# Side-chain replacements in a minibinder against RimM

The target is the bacterial ribosome maturation factor RimM: MADRSPAAKSEASTEEVPLGHVVGIFGVTGEVRLHLYNRESDLLRVSRLVSLTSPQGERREAKVIARSGAGGRVLCRIDGVTDRDAAAALRDWKIAIHPSQLPPPPPGEYYHRDLIGLAVTTASGQALGRVTEIQDAGEVDVWVVHDGVEERFIPAIAAYVLNVDVPAGQVTVADRCASTS

The starting binder is a 67-residue miniprotein: SKGMKFLKKLSEKVKILQEFPTEDGTGYLFRHKGKIFLLPINFNDNYRFSKINDELKEFIKEIEKEL

Predicted complex (target, then binder):
Amino acid sequence: MADRSPAAKSEASTEEVPLGHVVGIFGVTGEVRLHLYNRESDLLRVSRLVSLTSPQGERREAKVIARSGAGGRVLCRIDGVTDRDAAAALRDWKIAIHPSQLPPPPPGEYYHRDLIGLAVTTASGQALGRVTEIQDAGEVDVWVVHDGVEERFIPAIAAYVLNVDVPAGQVTVADRCASTS
Amino acid sequence: SKGMKFLKKLSEKVKILQEFPTEDGTGYLFRHKGKIFLLPINFNDNYRFSKINDELKEFIKEIEKEL
Repeated sequence: MADRSPAAKSEASTEEVPLGHVVGIFGVTGEVRLHLYNRESDLLRVSRLVSLTSPQGERREAKVIARSGAGGRVLCRIDGVTDRDAAAALRDWKIAIHPSQLPPPPPGEYYHRDLIGLAVTTASGQALGRVTEIQDAGEVDVWVVHDGVEERFIPAIAAYVLNVDVPAGQVTVADRCASTS
Repeated sequence: SKGMKFLKKLSEKVKILQEFPTEDGTGYLFRHKGKIFLLPINFNDNYRFSKINDELKEFIKEIEKEL
């Protein structure tokens, strides 16, 4: 949803980032198998505080750490879950992380969720609309910017994307990005 | 040469949305089945898709048969 509330720190408690869910148990010492929505994510390769939510809405927080298992499985150890019965009780629980627990992106990179909804203006000050979508076009991401009337496609390269200010909700792009032809 | 032939055939099937300079040539953006893809053609008139999905693979194969 592209129009999430943009208030930075004041909304942290209600906007958790879903990561996946528990699909089963592994072994007898409390590990679980996870399905991660982003299968290439290494986010949980270090210990992190996450929220776990049961199908009935019961919530708890715990530190977790995941590892790769045989056959491409994602195996996860959850603090306080030390036996098979405790692990089995977590089947179908959803796992999410609060944005404040996310690592900062590398310099010059941004989480896609932070780019959606940004106001896009050219260096000369022309408003082009808001980022509505980001697509992986292979060697480059393409930002789709819509002003309610027209779509524009902005390749996410330094020649076109001049400044990104996520806290201010703004992106500055090269003047040529205003042309539709 | 192969790059311009591919681009010509591609443009008969889809709209070229935009072109932009790349490190070693020109990139061409197009939409196929709701997704945006990049065709890079280098200065030597060669092309190479680096990341493609199964639907694009089939589409590329169709175009290449017509070259």

The site lies toward the C-terminal end of RimM. Its strands present hydrophobic V142, V144, F153 and P155 alongside polar E133, Q135 and E151. Loops supply A137 through V140, including acidic E139, as well as I157 and Y160, and a helix adds R176 and C177.

All structures and binding effects here, however plausible, are computed rather than measured. Each candidate is built from and compared with the template, the best design so far. The first template is the starting binder, which has no reliably modelled position on RimM.

## Candidate 1: E23K

Against RimM, the E23K variant is predicted to perform about on par with the template. The replacement reverses a charge in a binder loop, but K23 finds no consistent partner on the target. E23 stays.

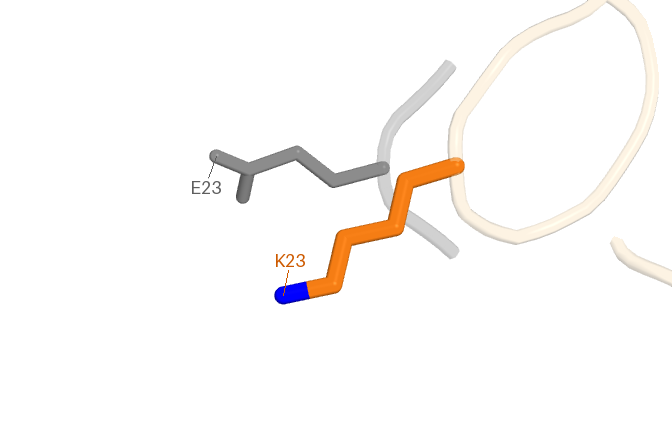
E23K, with the old side chain gray and the new one orange; target residues, blue in the close-ups, are too distant to appear here. Only one of the repeated predictions is pictured each time, with dashes for its possible hydrogen bonds; some don't hold up in repeat predictions, and the text doesn't count them.

## Candidate 2: L17F and K51S

Once L17F and K51S are made, the predicted interaction is undermined. One puts a ring on strand 1 and the other removes a positive charge from a loop. With neither design reliably placed, contacts cannot explain the loss, and both replacements are dropped.

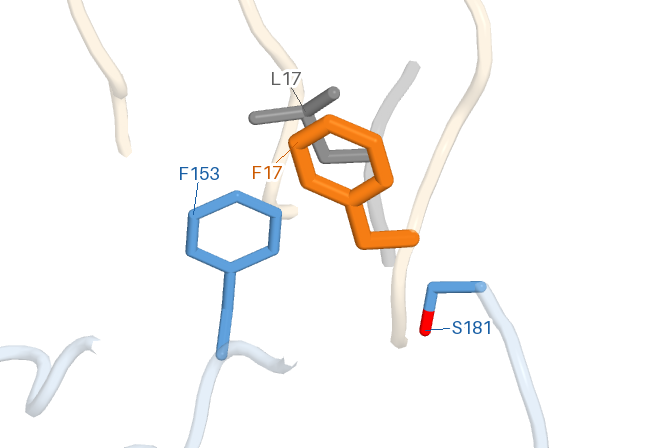
L17F, with RimM F153 and S181.

## Candidate 3: L38F, P40Y and S50D

Introducing L38F, P40Y and S50D lowers the binder's predicted affinity. Two aromatics on strand 3 and a loop carboxylate leave the docking unresolved, so no structural cause can be assigned. The template is unchanged.

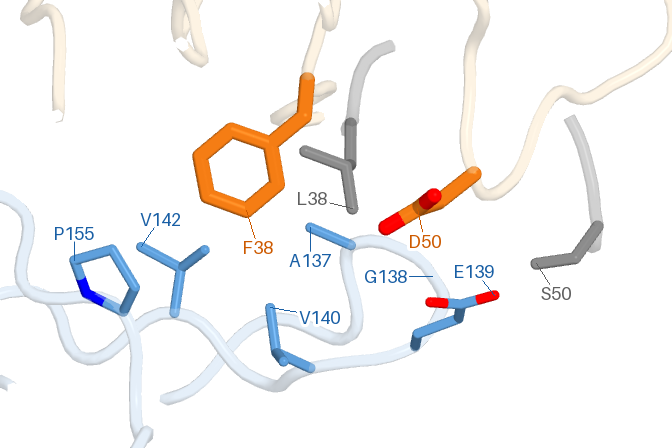
L38F and S50D, with RimM A137 through V140, V142 and P155.

## Candidate 4: Q18F

The Q18F variant is predicted to perform far better than the template. The binder now takes a defined position, with F18 on strand 1 lying against RimM P155, Y160 and R176. Proline, tyrosine and arginine all offer surfaces that suit an aromatic ring, which probably covers them better than a polar glutamine can. Q18F is carried forward.

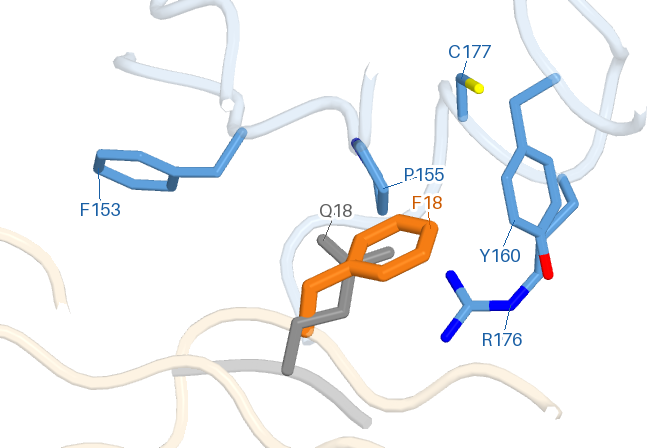
Q18F, with RimM F153, P155, Y160, R176 and C177.

## Candidate 5: L17Q and N46D

With L17Q and N46D in place, the modelled interaction is strengthened. Q17 rests against RimM F153 as the leucine does, while position 46 on strand 4 has no persistent target contact in either form. The new contacts appear elsewhere: binder F18 reaches RimM C177, and binder L29 meets RimM F153 and P155. The sheet may be seating more closely, though neither replacement can be credited alone. Both enter the template.

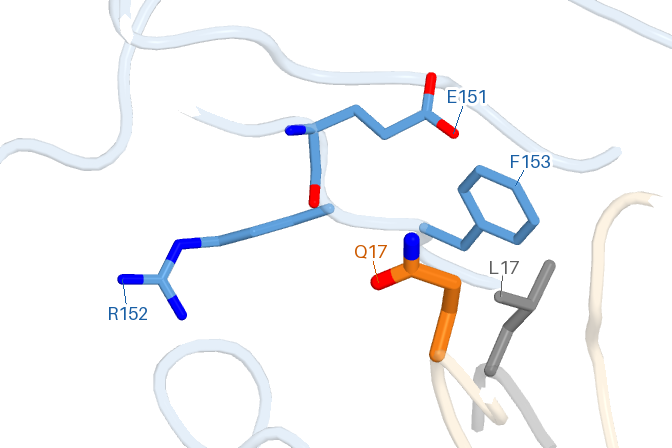
L17Q, with RimM E151, R152 and F153.

## Candidate 6: F18A and R48F

Introducing F18A and R48F sharply lowers predicted affinity. Where F18 spans RimM P155, Y160, R176 and C177, alanine only grazes F153, and the backbone hydrogen bond between binder E19 and RimM R176 disappears. Position 48 on strand 4 has no regular partner before or after, so the missing ring is the likelier cause. Neither replacement is kept.

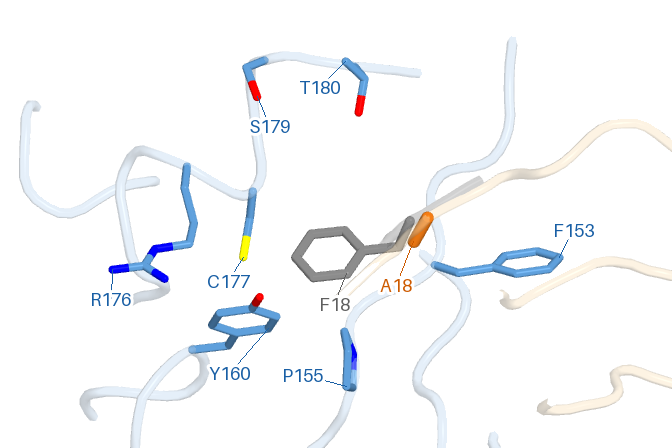
F18A, with RimM F153, P155, Y160, R176 and C177.

## Candidate 7: F20Y and R31L

Against RimM, the F20Y and R31L variant is expected to perform far worse than the template, and its placement becomes uncertain. In the template, F20 on strand 1 sits against RimM P155, I157 and Y160, while R31 on strand 2 forms salt bridges with RimM E133 and E151 and leans on F153. Leucine cannot pair with those acids, and a tyrosine hydroxyl may be costly to bury. Either could be responsible, and both are discarded.

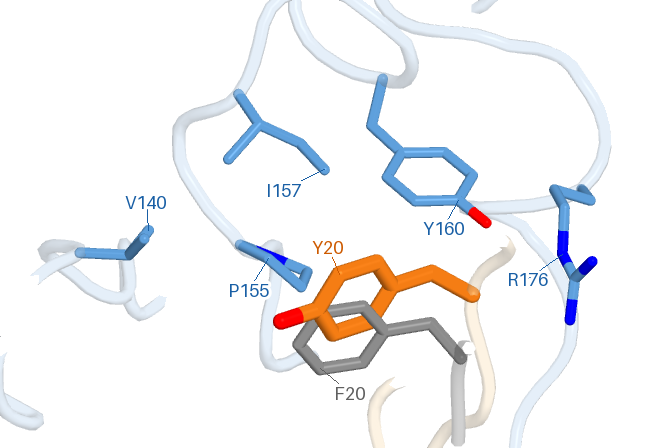
F20Y, with RimM V140, P155, I157, Y160 and R176.

## Candidate 8: F30W and K35I

Once F30W and K35I are made, the computed interaction is severely undermined, leaving no dependable binding mode. In the template, F30 on strand 2 only brushes RimM F153, and K35 on strand 3 only brushes RimM Q135. Such light contacts do not explain so large a loss, although the binder's own sheet could be disturbed. The template stands.

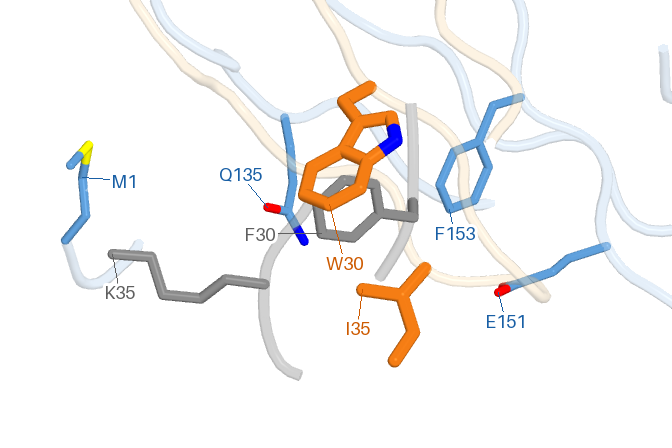
F30W and K35I laid onto the template's pose, with RimM M1, Q135, E151 and F153.

## Candidate 9: Q17F and F18M

Introducing Q17F and F18M greatly lowers expected affinity. The template holds Q17 against RimM F153 and F18 in the patch around RimM P155 and Y160, whereas this variant cannot be placed with confidence. Flexible methionine may be a poor substitute for a flat ring, and a phenylalanine one position earlier does not appear to compensate. Q17 and F18 stay.

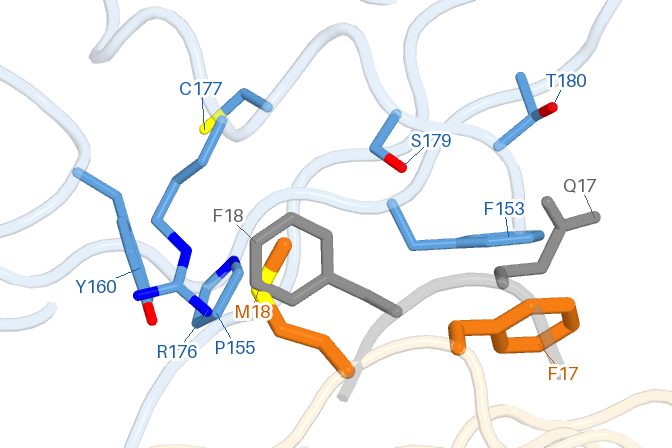
Q17F and F18M, with RimM F153, P155, Y160, R176 and C177.

## Candidate 10: I36M

The I36M variant is predicted to perform far worse than the template. I36 on strand 3 makes a backbone hydrogen bond to RimM Q135 and fits its side chain against Q135, V142 and F153; with methionine, the docking is no longer defined. Both residues are hydrophobic, so shape probably matters: β-branched isoleucine favors a strand and may steady the backbone for that bond. I36 is retained.

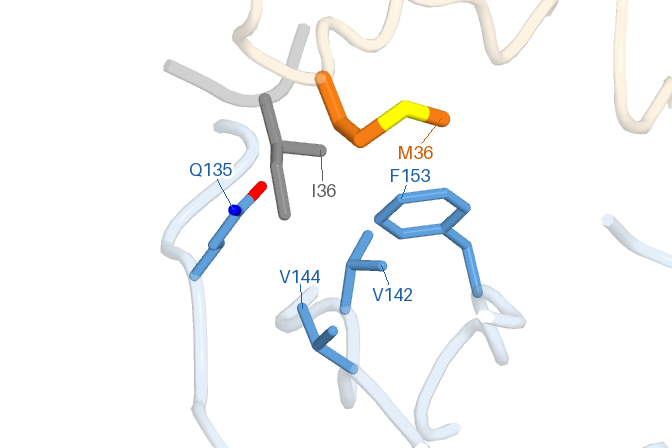
I36M, with RimM Q135, V142, V144 and F153.

## Candidate 11: L29M

Once L29M is made, the predicted interaction weakens. At this strand 2 position, both side chains contact RimM V142, F153 and P155. Binder Q17 gains a hydrogen bond to RimM E151, but binder F18 loses touch with RimM C177. The longer methionine may fit less snugly and shift its neighbors. Leucine stays.

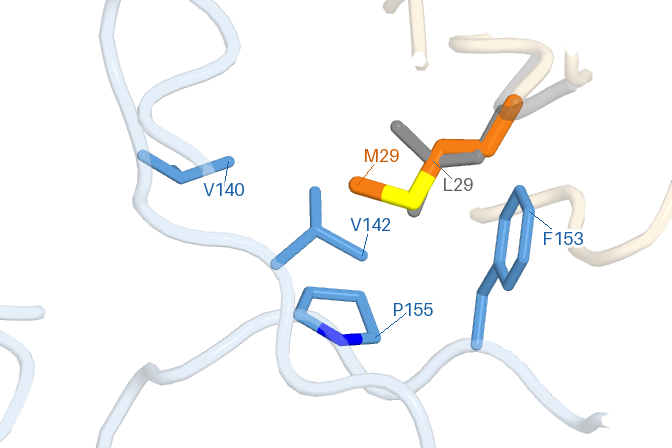
L29M, with RimM V140, V142, F153 and P155.

## Candidate 12: Q17V, F18E and I36V

Introducing Q17V, F18E and I36V steeply lowers computed affinity, and no clear binding mode remains. Glutamate puts a charge where the template's ring covers RimM P155 and Y160, and the valines shorten two side chains that meet RimM F153. F18E is a natural suspect, but the effects are not separated. None is kept.

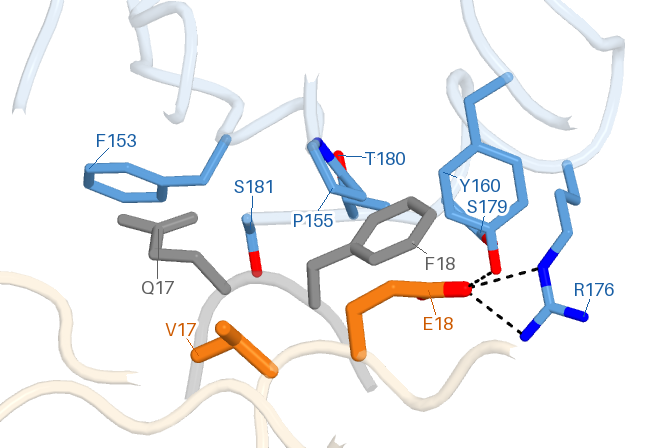
Q17V and F18E, with RimM F153, P155, Y160 and R176.

## Candidate 13: F18V and L38H

Against RimM, the F18V and L38H variant performs far worse in the prediction, with no settled orientation. Valine is hydrophobic but probably too short to cover the patch that F18 occupies. L38 on strand 3 only skims RimM A137, E139 and V140, though a polar histidine there could also contribute. The template is unchanged.

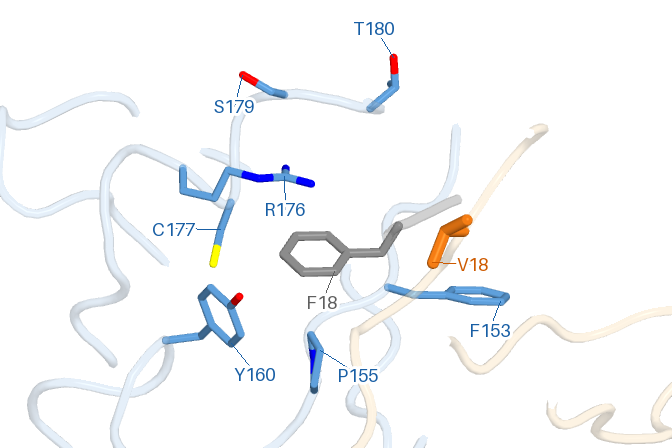
F18V laid onto the template's pose, with RimM F153, P155, Y160, R176 and C177.

## Candidate 14: K15R and R31V

With K15R and R31V made, the modelled interaction is badly undermined and the binder's position becomes uncertain. K15, in a binder loop, forms a salt bridge with RimM E150, which arginine could in principle preserve. Valine at 31 cannot replace the bridges to RimM E133 and E151, making it the more probable cause. Both are dropped.

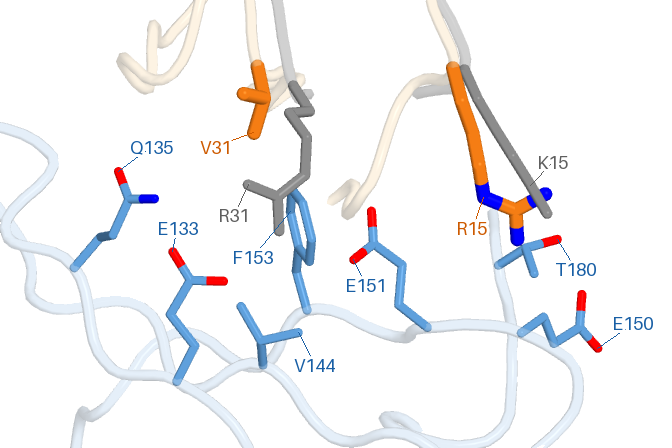
K15R and R31V laid onto the template's pose, with RimM E133, E150, E151 and F153.

## Candidate 15: G3A, Q17M and P40K

Introducing G3A, Q17M and P40K raises predicted affinity. M17 keeps the contact with RimM F153 and also lies along E151. K40 on strand 3 forms a salt bridge with RimM E139, where proline has no lasting contact. Binder R48 now pairs with E139 too, and binder S50 hydrogen-bonds to the backbone of RimM A137 and nestles against G138.

Added positive charge plausibly draws this acidic loop against the binder. Position 3 has no stable target contact either way, though alanine may steady helix 1. The individual contributions are unknown, and all three are carried forward.

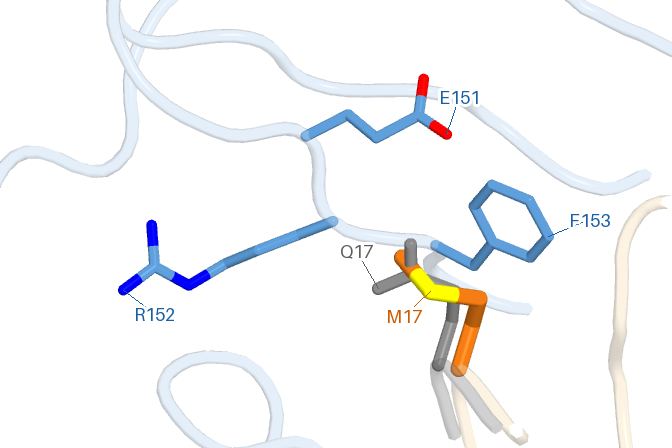
Q17M, with RimM E151, R152 and F153.

## Candidate 16: L29M

On this template, the L29M variant is predicted to perform far worse. Methionine again meets RimM V142, F153 and P155, just as leucine does, so the contacts do not account for the drop. Losses in both backgrounds suggest that leucine's branched shape fits better. L29 stays.

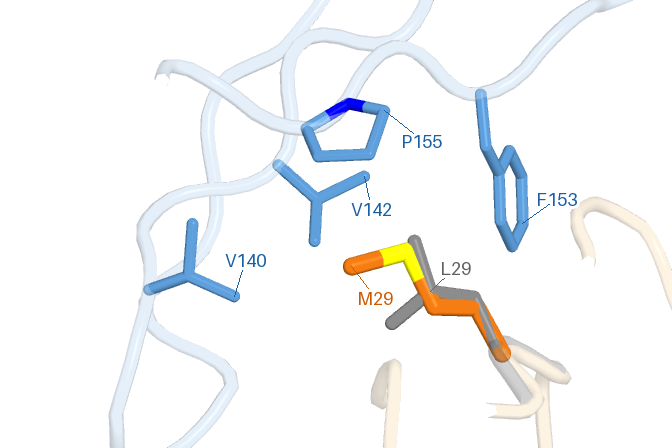
L29M, with RimM V140, V142, F153 and P155.

## Candidate 17: R31K, K35W and S50D

Once R31K, K35W and S50D are made, the predicted interaction is greatly weakened. K31 keeps the salt bridge to RimM E151 but loses E133 and F153, suggesting that arginine's broad guanidinium group matters beyond its charge. W35, like the lysine, only grazes RimM Q135. In its loop, D50 still meets RimM G138, but its hydrogen bond moves from the backbone of A137 to that of E139, and its carboxylate sits close to E139's like charge.

Binder F20 gains RimM V140, but binder M17, E19 and L29 lose their contacts with RimM E151, R176 and F153, respectively. None of the replacements is kept.

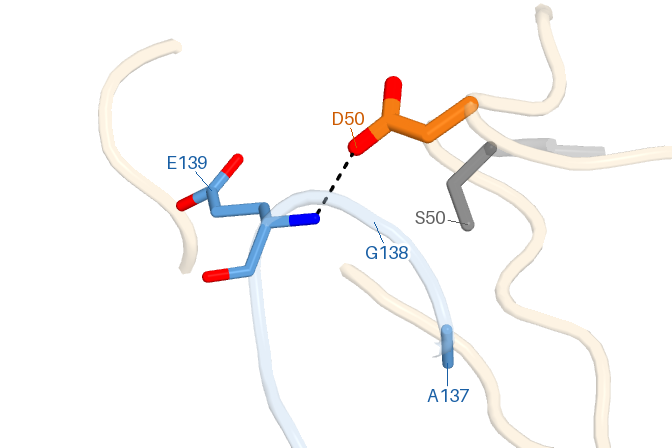
S50D, with RimM A137, G138 and E139.

## The final design

Candidate 15 is the best overall, with a confidently modelled interface and far better predicted binding than the start. It carries G3A, L17M, Q18F, P40K and N46D.

Its sequence is: SKAMKFLKKLSEKVKIMFEFPTEDGTGYLFRHKGKIFLLKINFNDDYRFSKINDELKEFIKEIEKEL

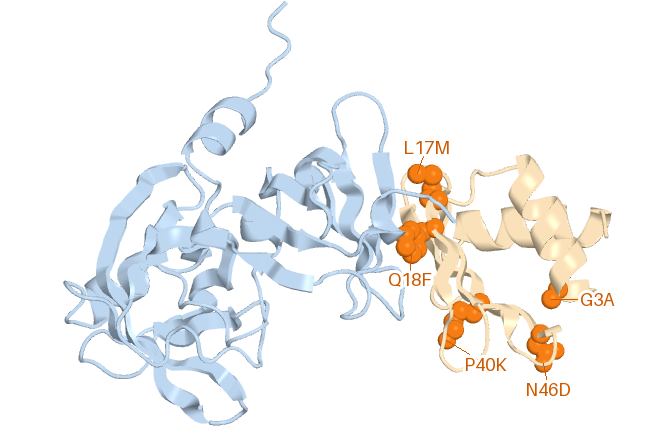
The final complex, with RimM pale blue, the binder pale orange and side chains that differ from the start as orange spheres.

## What RimM wants from a binder

The predictions favor a sheet that covers RimM V142, F153, P155 and Y160 with well-fitted hydrophobic side chains. Single replacements give the clearest support to phenylalanine at binder position 18, leucine at 29 and isoleucine at 36. Binder F20 extends this surface, and position 17 is more accommodating, with leucine, glutamine and methionine all reaching RimM F153.

Around that core, the models favor positive charges facing the target's acids: binder R31 with RimM E133 and E151, binder K40 and R48 with E139, and binder K51 with D136. Backbone hydrogen bonds tie binder E19 to RimM R176 and T180, and binder G34 and I36 to RimM Q135.

The predictions argue against methionine at binder positions 29 and 36. They also disfavor giving up the ring at 18, replacing the arginine at 31 even with lysine, and placing aspartate at 50 beside RimM E139, although these cautions come from candidates carrying several replacements at once.